The binder covers a run of neighbouring loops on a pentapeptide repeat-containing protein from Oscillatoriales. This surface combines a tyrosine, leucines and a methionine with glycines, asparagines and several charged side chains.

Target sequence: MAGVAMKIYAIPTLSLLAPLTLVTSAWAQPSSADVEKLIQTKACQRCNLNGADLSGIDLRGVDLTYANLIGADFSRSNLSTANMRGADTTGANFQMADLSRANLSTTNLSTANLLGSNLIEANLDSADLSQANLYGADLRGANLTDADLDEVNLLGANLEGAIGLRR

The starting design is a three-helix minibinder of 68 residues: MSEEERMYEELYEKLMEIVSELIDSGDEEEAVRRVREAFEEAGMPMTEDDAKKIIEMFKAEVRRERRQ

Folding the sequences together gives this model.
């Protein structure tokens, strides 16, 4: 059982693409210490995880409040019940991620890819979802009060029971 | 309308058709195959499990439209 290397499974399948200077260079790379902290402790408040590859991993209940997650890849990750209040996830990839019951209040999700994501009962109060892609997302019971939905793509999304939908 | 916006509208119509036929026929294997093909053509290849999740969301949408 391999020791340490495989446990940093903020991997890899897209990490071949992630090492490209352009992918991470404009923002500074994620802090390797912060990625390790997140994986080992499930808590990384205010961390620098910009551009981090966090796809396909179990992040249930993590505390990412106020973290910098600009452009991070959470595709297919399990973030159910995570606390991401106030985080900056501009342009982040949440394709097919599980965000059920997550706290995304005041989160910046502008231009984020949420295609096919599970947002059942998520708290999106005052979140910025402008230009986000929620194609086919499950938003049953989500709280969208005061969320910015300008130019959001909601084709095929399930909004049954969602509250706060206006405009 | 942007090219991306048009692509999603075309994909939406295609998925509504596929899932509508699934509801009538019960042939889930065929629906999964067609959904995966549609997403691959749109440049967004996805797994069989991903396609099943998308199908469940579109089932709700189709049923909602049929009730109107």
């Amino acid at each position: 059982m391999a020791g340490v290397a495989m446990k940093i499974y903020a991997i890899p399948t897209l990490s071949l693409l992630a090492p490209l200077t352009l992918v991470t260079s404009a923002w500074a790379q994620p802090s390797s210490a912060d990625v390790e902290k997140l994986i080992q402790t499930k808590a990384c408040q205010r961390c620098n995880l910009n551009g981090a590859d966090l796809s396909g991993i179990d992040l249930r209940g993590v505390d990412l409040t106020y973290a910098n997650l600009i452009g991070a890849d959470f595709s297919r990750s399990n973030l159910s019940t995570a606390n991401m209040r106030g985080a900056d996830t501009t342009g982040a990839n949440f394709q097919m991620a599980d965000l059920s019951r997550a706290n995304l209040s005041t989160t910046n999700l502008s231009t984020a890819n949420l295609l096919g994501s599970n947002l059942i009962e998520a708290n999106l109060d005052s979140a910025d979802l402008s230009q986000a892609n929620l194609y086919g997302a499950d938003l049953r019971g989500a709280n969208l009060t005061d969320a910015d939905l300008d130019e959001v793509n909601l084709l095929g999304a399930n909004l049954e029971g969602a509250i706060g939908l206006r405009r | 309308m942007s090219e991306e916006e048009r692509m999603y509208e075309e994909l939406y119509e295609k998925l509504m058709e596929i899932v509508s036929e699934l509801i009538d026929s019960g042939d889930e294997e065929e629906a999964v195959r067609r959904v995966r093909e549609a997403f691959e053509e749109a440049g967004m290849p996805m797994t069989e499990d991903d396609a099943k999740k998308i199908i469940e969301m579109f089932k709700a949408e189709v049923r909602r439209e049929r009730r109107q």

Every structure and binding outcome here is computed rather than measured. Each trial makes a change to the parent sequence, meaning the best binder so far.

## Trial 1: F58->Y

Binder F58, in helix 3, rests against target Y135 and G156, and F58->Y adds a hydroxyl to its ring. The variant's predicted affinity is far lower than the parent's. No reliable binding pose emerges, perhaps because the hydroxyl lacks room or a hydrogen-bond partner.

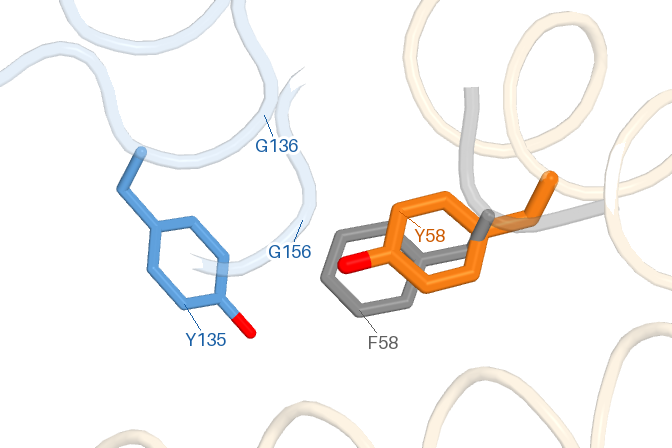
F58->Y beside target Y135, G136 and G156, with the old side chain gray, the new one orange and target residues blue. Dashes in these pictures mark polar contacts in a single prediction; the discussion ignores those that don't recur across predictions.

## Trial 2: M57->R

M57->R replaces a helix 3 methionine lying against target G136, A137 and D138. In modelled binding, the variant outperforms the parent sequence and takes its place. Arginine keeps that packing and hydrogen-bonds to the target backbone at G116, S117 and G136. These bonds probably outweigh the loosening of binder I54 from target M96.

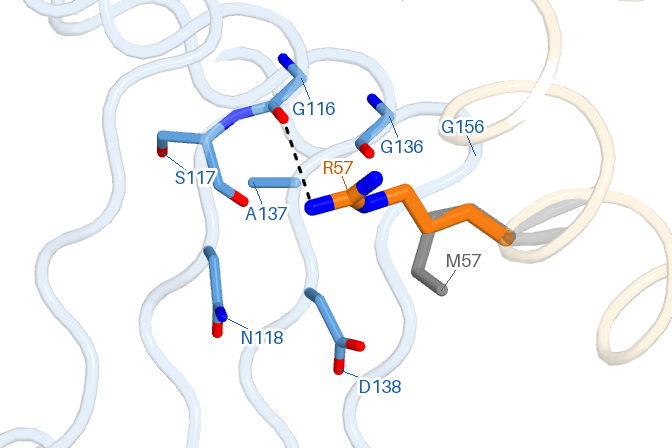
M57->R with target G116, S117, G136, A137 and D138.

## Trial 3: R57->E

R57->E reverses the charge of the arginine that bonds to the target backbone. The variant is predicted to associate far less readily than the parent, and it has no dependable pose. Glutamate cannot donate those hydrogen bonds and may be repelled by target D138.

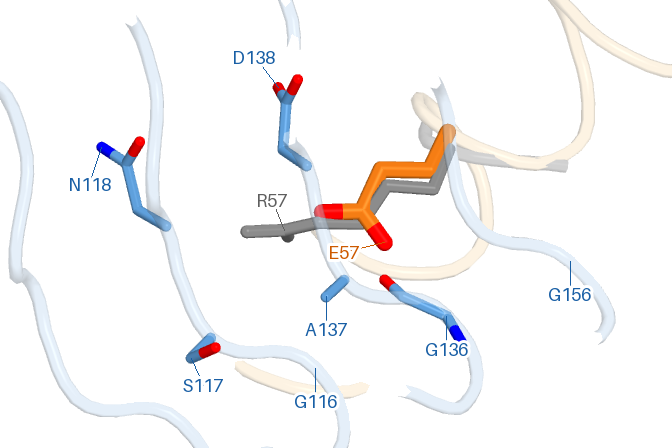
R57->E laid onto the parent's pose, with target G116, S117, G136 and D138.

## Trial 4: L11->W

Binder L11, in helix 1, touches target Y135, and L11->W substitutes a large double ring. Owing to this change, the complex is expected to weaken greatly. The binder cannot be placed with confidence, which suggests that tryptophan overfills the space beside the tyrosine.

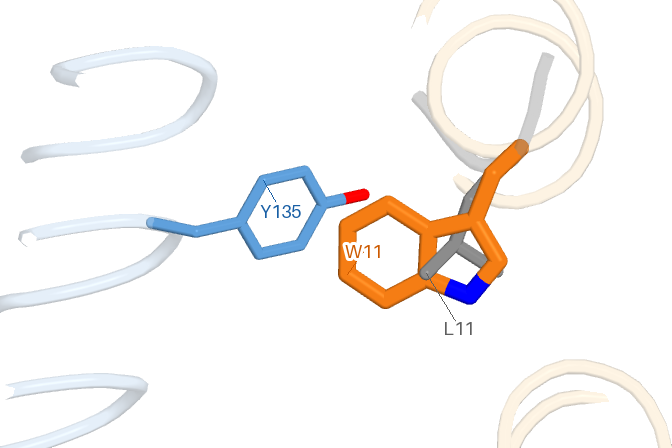
L11->W laid onto the parent's pose, beside target Y135.

## Trial 5: R57->F

R57->F puts an aromatic ring where the binder's arginine bonds to target G116, S117 and G136. Computed affinity falls far below the parent's. No convincing complex is found, plausibly because a rigid ring fits poorly here and donates no hydrogen bonds.

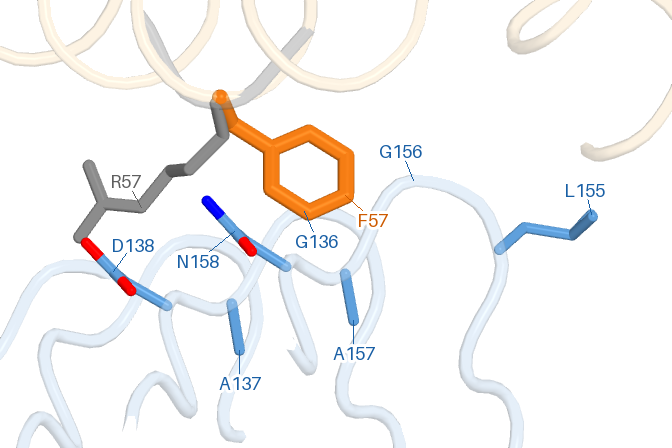
R57->F laid onto the parent's pose, near target G136, D138, G156 and N158.

## Trial 6: R57->Y

R57->Y exchanges the same backbone-bonding arginine for a ring bearing a hydroxyl. The variant's predicted binding underperforms the parent's by a wide margin, and its pose is uncertain. A hydroxyl on a stiff ring apparently cannot stand in for arginine's flexible reach and charged tip.

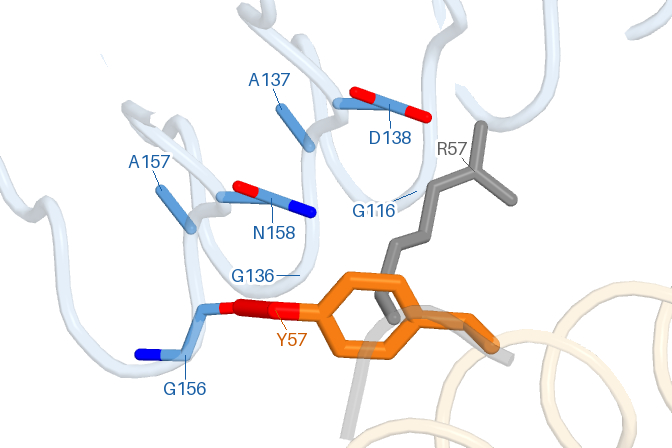
R57->Y near target G116, G136, D138 and N158.

## Trial 7: F58->A

F58->A removes the binder ring that meets target Y135 and G156. This variant is expected to associate much less readily than the parent. It yields no trustworthy pose, possibly because alanine leaves a hollow. Together with the tyrosine result, this suggests a site closely matched to phenylalanine.

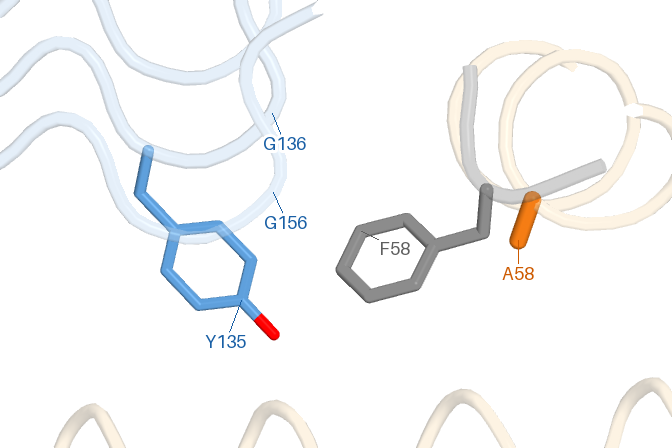
F58->A with target Y135, G136 and G156.

## Trial 8: M44->I

M44->I alters a residue in the loop between binder helices 2 and 3, where methionine contacts target L115. With this change the modelled complex strengthens, and I44 is carried forward. Isoleucine touches the same leucine, so the contacts do not explain the gain. Its less flexible, branched side chain may steady the loop.

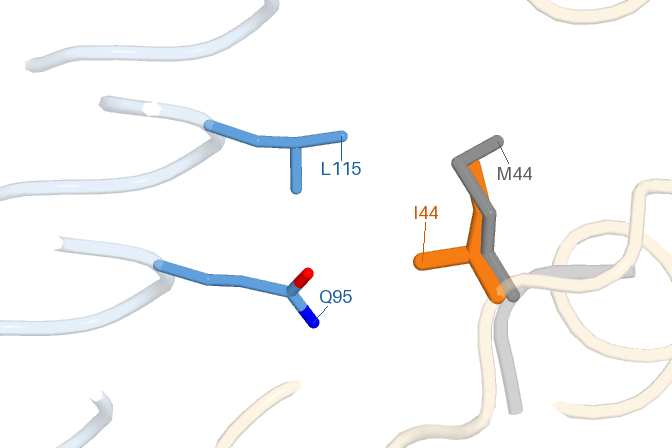
M44->I beside target Q95 and L115.

## Trial 9: I54->M

I54->M lengthens a helix 3 side chain that only grazes target M96, G116 and G136. Predicted affinity is higher, and the variant becomes the parent sequence. Methionine brushes those residues and target L115, while binder F58 loses its contact with target G156. Such light contacts offer no clear explanation, though an unbranched chain may settle in more easily.

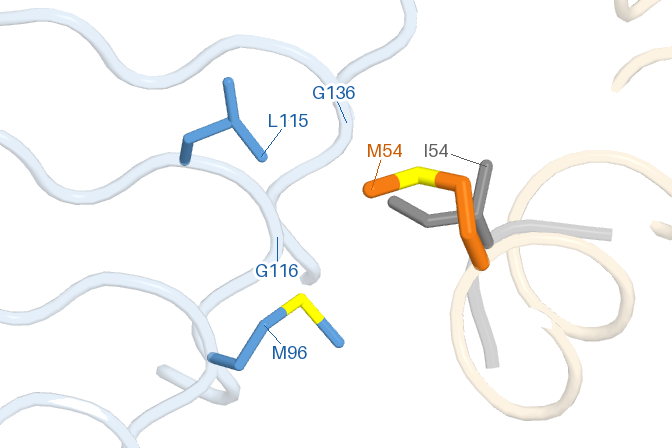
I54->M among target M96, L115, G116 and G136.

## Trial 10: E9->R

E9->R reverses a charge in helix 1, where glutamate just reaches target L155. The variant's computed binding parallels that of the parent, which is retained. Arginine makes equally faint contact, suggesting that this position lies at the rim of the interface.

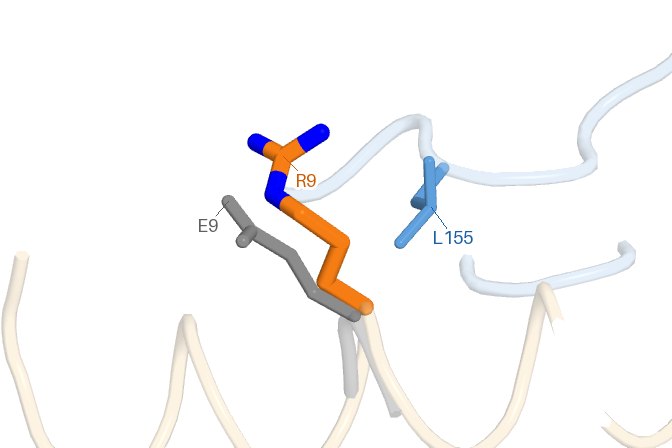
E9->R near target L155.

## Trial 11: D50->Q

Binder D50, in helix 3, forms a salt bridge with target R76 and leans on target M96, and D50->Q makes it longer and neutral. The variant is predicted to associate far less readily than the parent. Glutamine still touches R76 and M96 but forms no salt bridge, so the lost charge pairing is the likely cause.

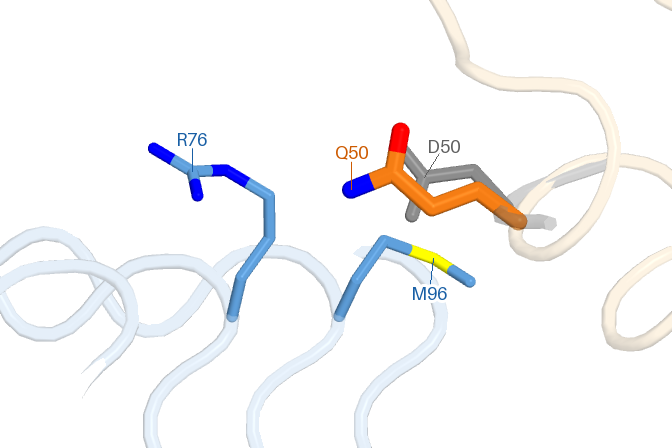
D50->Q with target R76 and M96.

## Trial 12: R57->L

In the current parent, binder R57 bonds to the backbone of target G116 and G136 and lies against D138. Owing to R57->L, the modelled complex weakens. Leucine keeps the D138 contact without the hydrogen bonds, which again suggests that packing supplies only part of arginine's contribution.

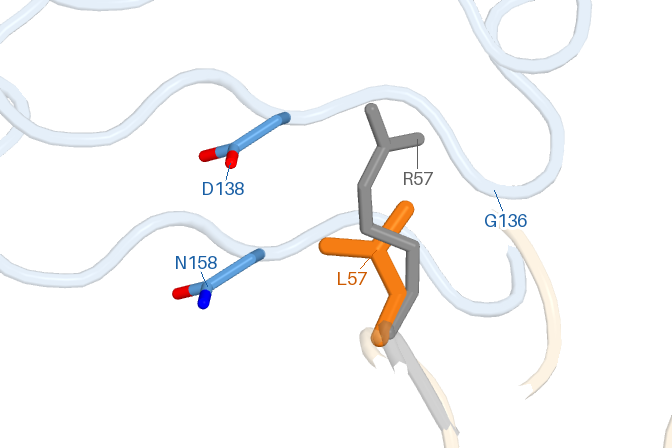
R57->L with the parent laid onto the variant's pose, near target G136, D138 and N158.

## Trial 13: E61->N

E61->N places a shorter, neutral side chain in helix 3, where glutamate has no consistent target contact. Expected affinity is higher than the parent's, so N61 is kept. Asparagine hydrogen-bonds to the backbone of target G156, and binder R64 gains a salt bridge with target E160. Either may help, and removing the nearby glutamate may be what frees R64.

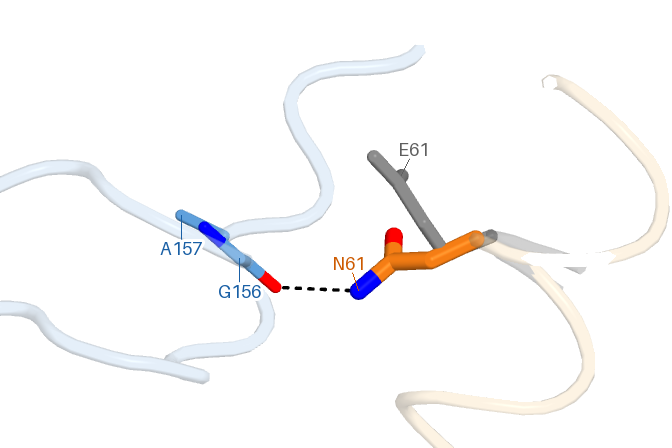
E61->N beside target G156 and A157.

## Trial 14: L11->Y

L11->Y substitutes an aromatic side chain for the helix 1 leucine resting on target Y135. In predicted binding, the variant greatly underperforms the parent. A backbone hydrogen bond with Y135 replaces the packing, while binder Y8 loses contact with target L115 and binder M46 with target M96. As with tryptophan, extra bulk probably disturbs the fit.

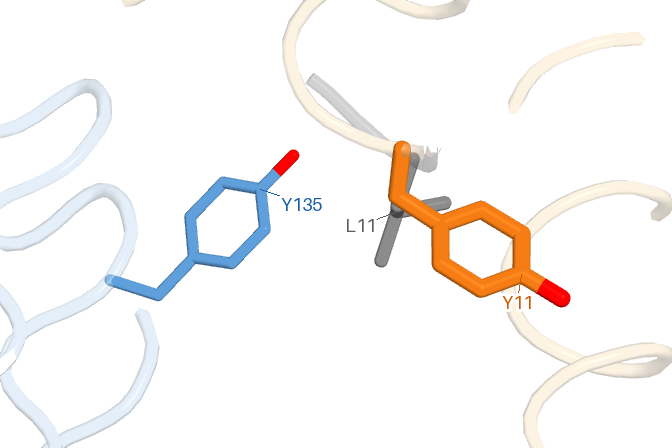
L11->Y beside target Y135.

## Trial 15: M46->N

M46->N puts a small polar residue in the binder loop, where methionine meets target M96. The variant is modelled to associate about as readily as the parent, so M46 stays.

Asparagine only skims target R76. Binder P45 gains a backbone hydrogen bond to target Q95, and binder M54 settles against target G136. Meanwhile, binder F39 parts from target Y135, and binder R64 loses its salt bridge with target E160. These gains and losses may roughly cancel.

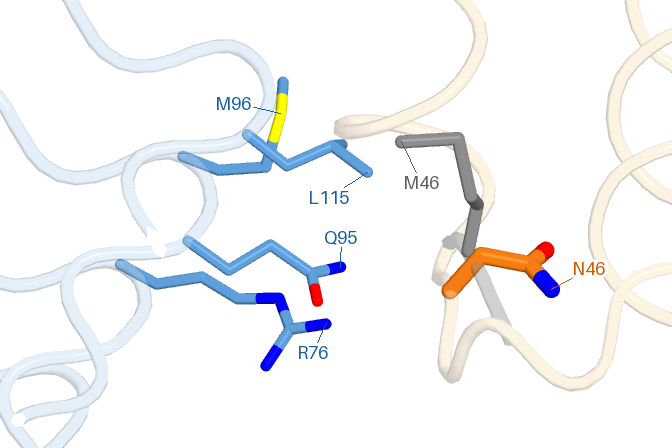
M46->N among target R76, Q95, M96 and L115.

## Trial 16: E9->K

E9->K replaces the helix 1 glutamate that lightly brushes target L155. Predicted affinity is about the same, and the parent sequence stands. Lysine makes fuller contact with L155, but packing at this edge seems to add little.

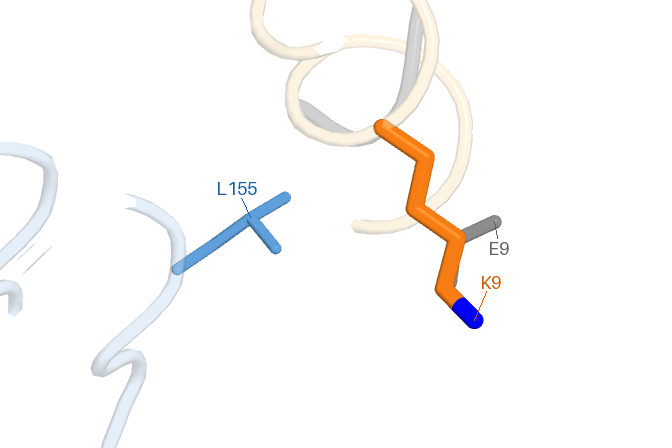
E9->K near target L155.

## The resulting design

The best sequence overall is: MSEEERMYEELYEKLMEIVSELIDSGDEEEAVRRVREAFEEAGIPMTEDDAKKMIERFKANVRRERRQ

It carries M44->I + I54->M + M57->R + E61->N and is predicted to bind far better than the starting design, with a confidently modelled interface.

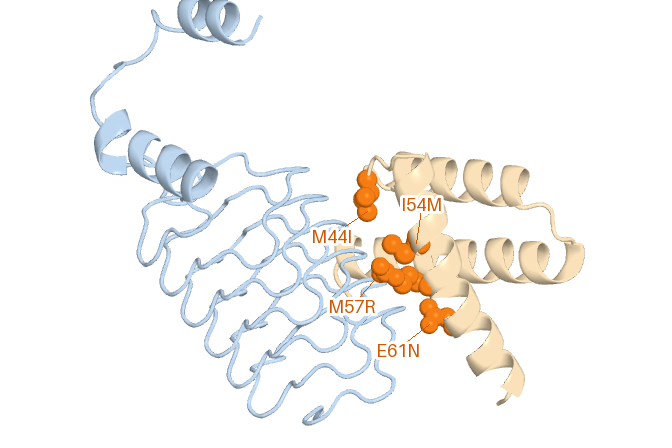
The whole final complex, with the target pale blue, the binder pale orange and the side chains of M44->I + I54->M + M57->R + E61->N as orange spheres.

## What this target wants from a binder

The predictions favor a closely fitted, largely nonpolar pocket around target Y135, built from binder Y8, L11, Y12, L15, F39 and F58. Within it, they prefer leucine to tryptophan or tyrosine at position 11, and phenylalanine to tyrosine or alanine at 58. The other pocket residues are supported by their contacts alone.

Beside this pocket, the predictions favor hydrogen bonds to the target's glycine backbones. Binder R57 reaches target G116 and G136, and binder N61 reaches target G156. At position 57, methionine, leucine, glutamate and the aromatic residues tried all fare worse than arginine.

Complementary charge also appears useful. Aspartate is strongly preferred to glutamine at binder position 50, facing target R76, although the final model shows that pair touching without a salt bridge. Binder R64 pairs with target E160.

Near target L115 and M96, the preferred side chains are nonpolar, with isoleucine at binder position 44 and methionine at 54. Positions 9 and 46 tolerate the changes tried. Above all, the predictions favor designs that avoid crowding or hollowing the pocket around target Y135, losing the backbone bonds of binder R57, or neutralizing binder D50.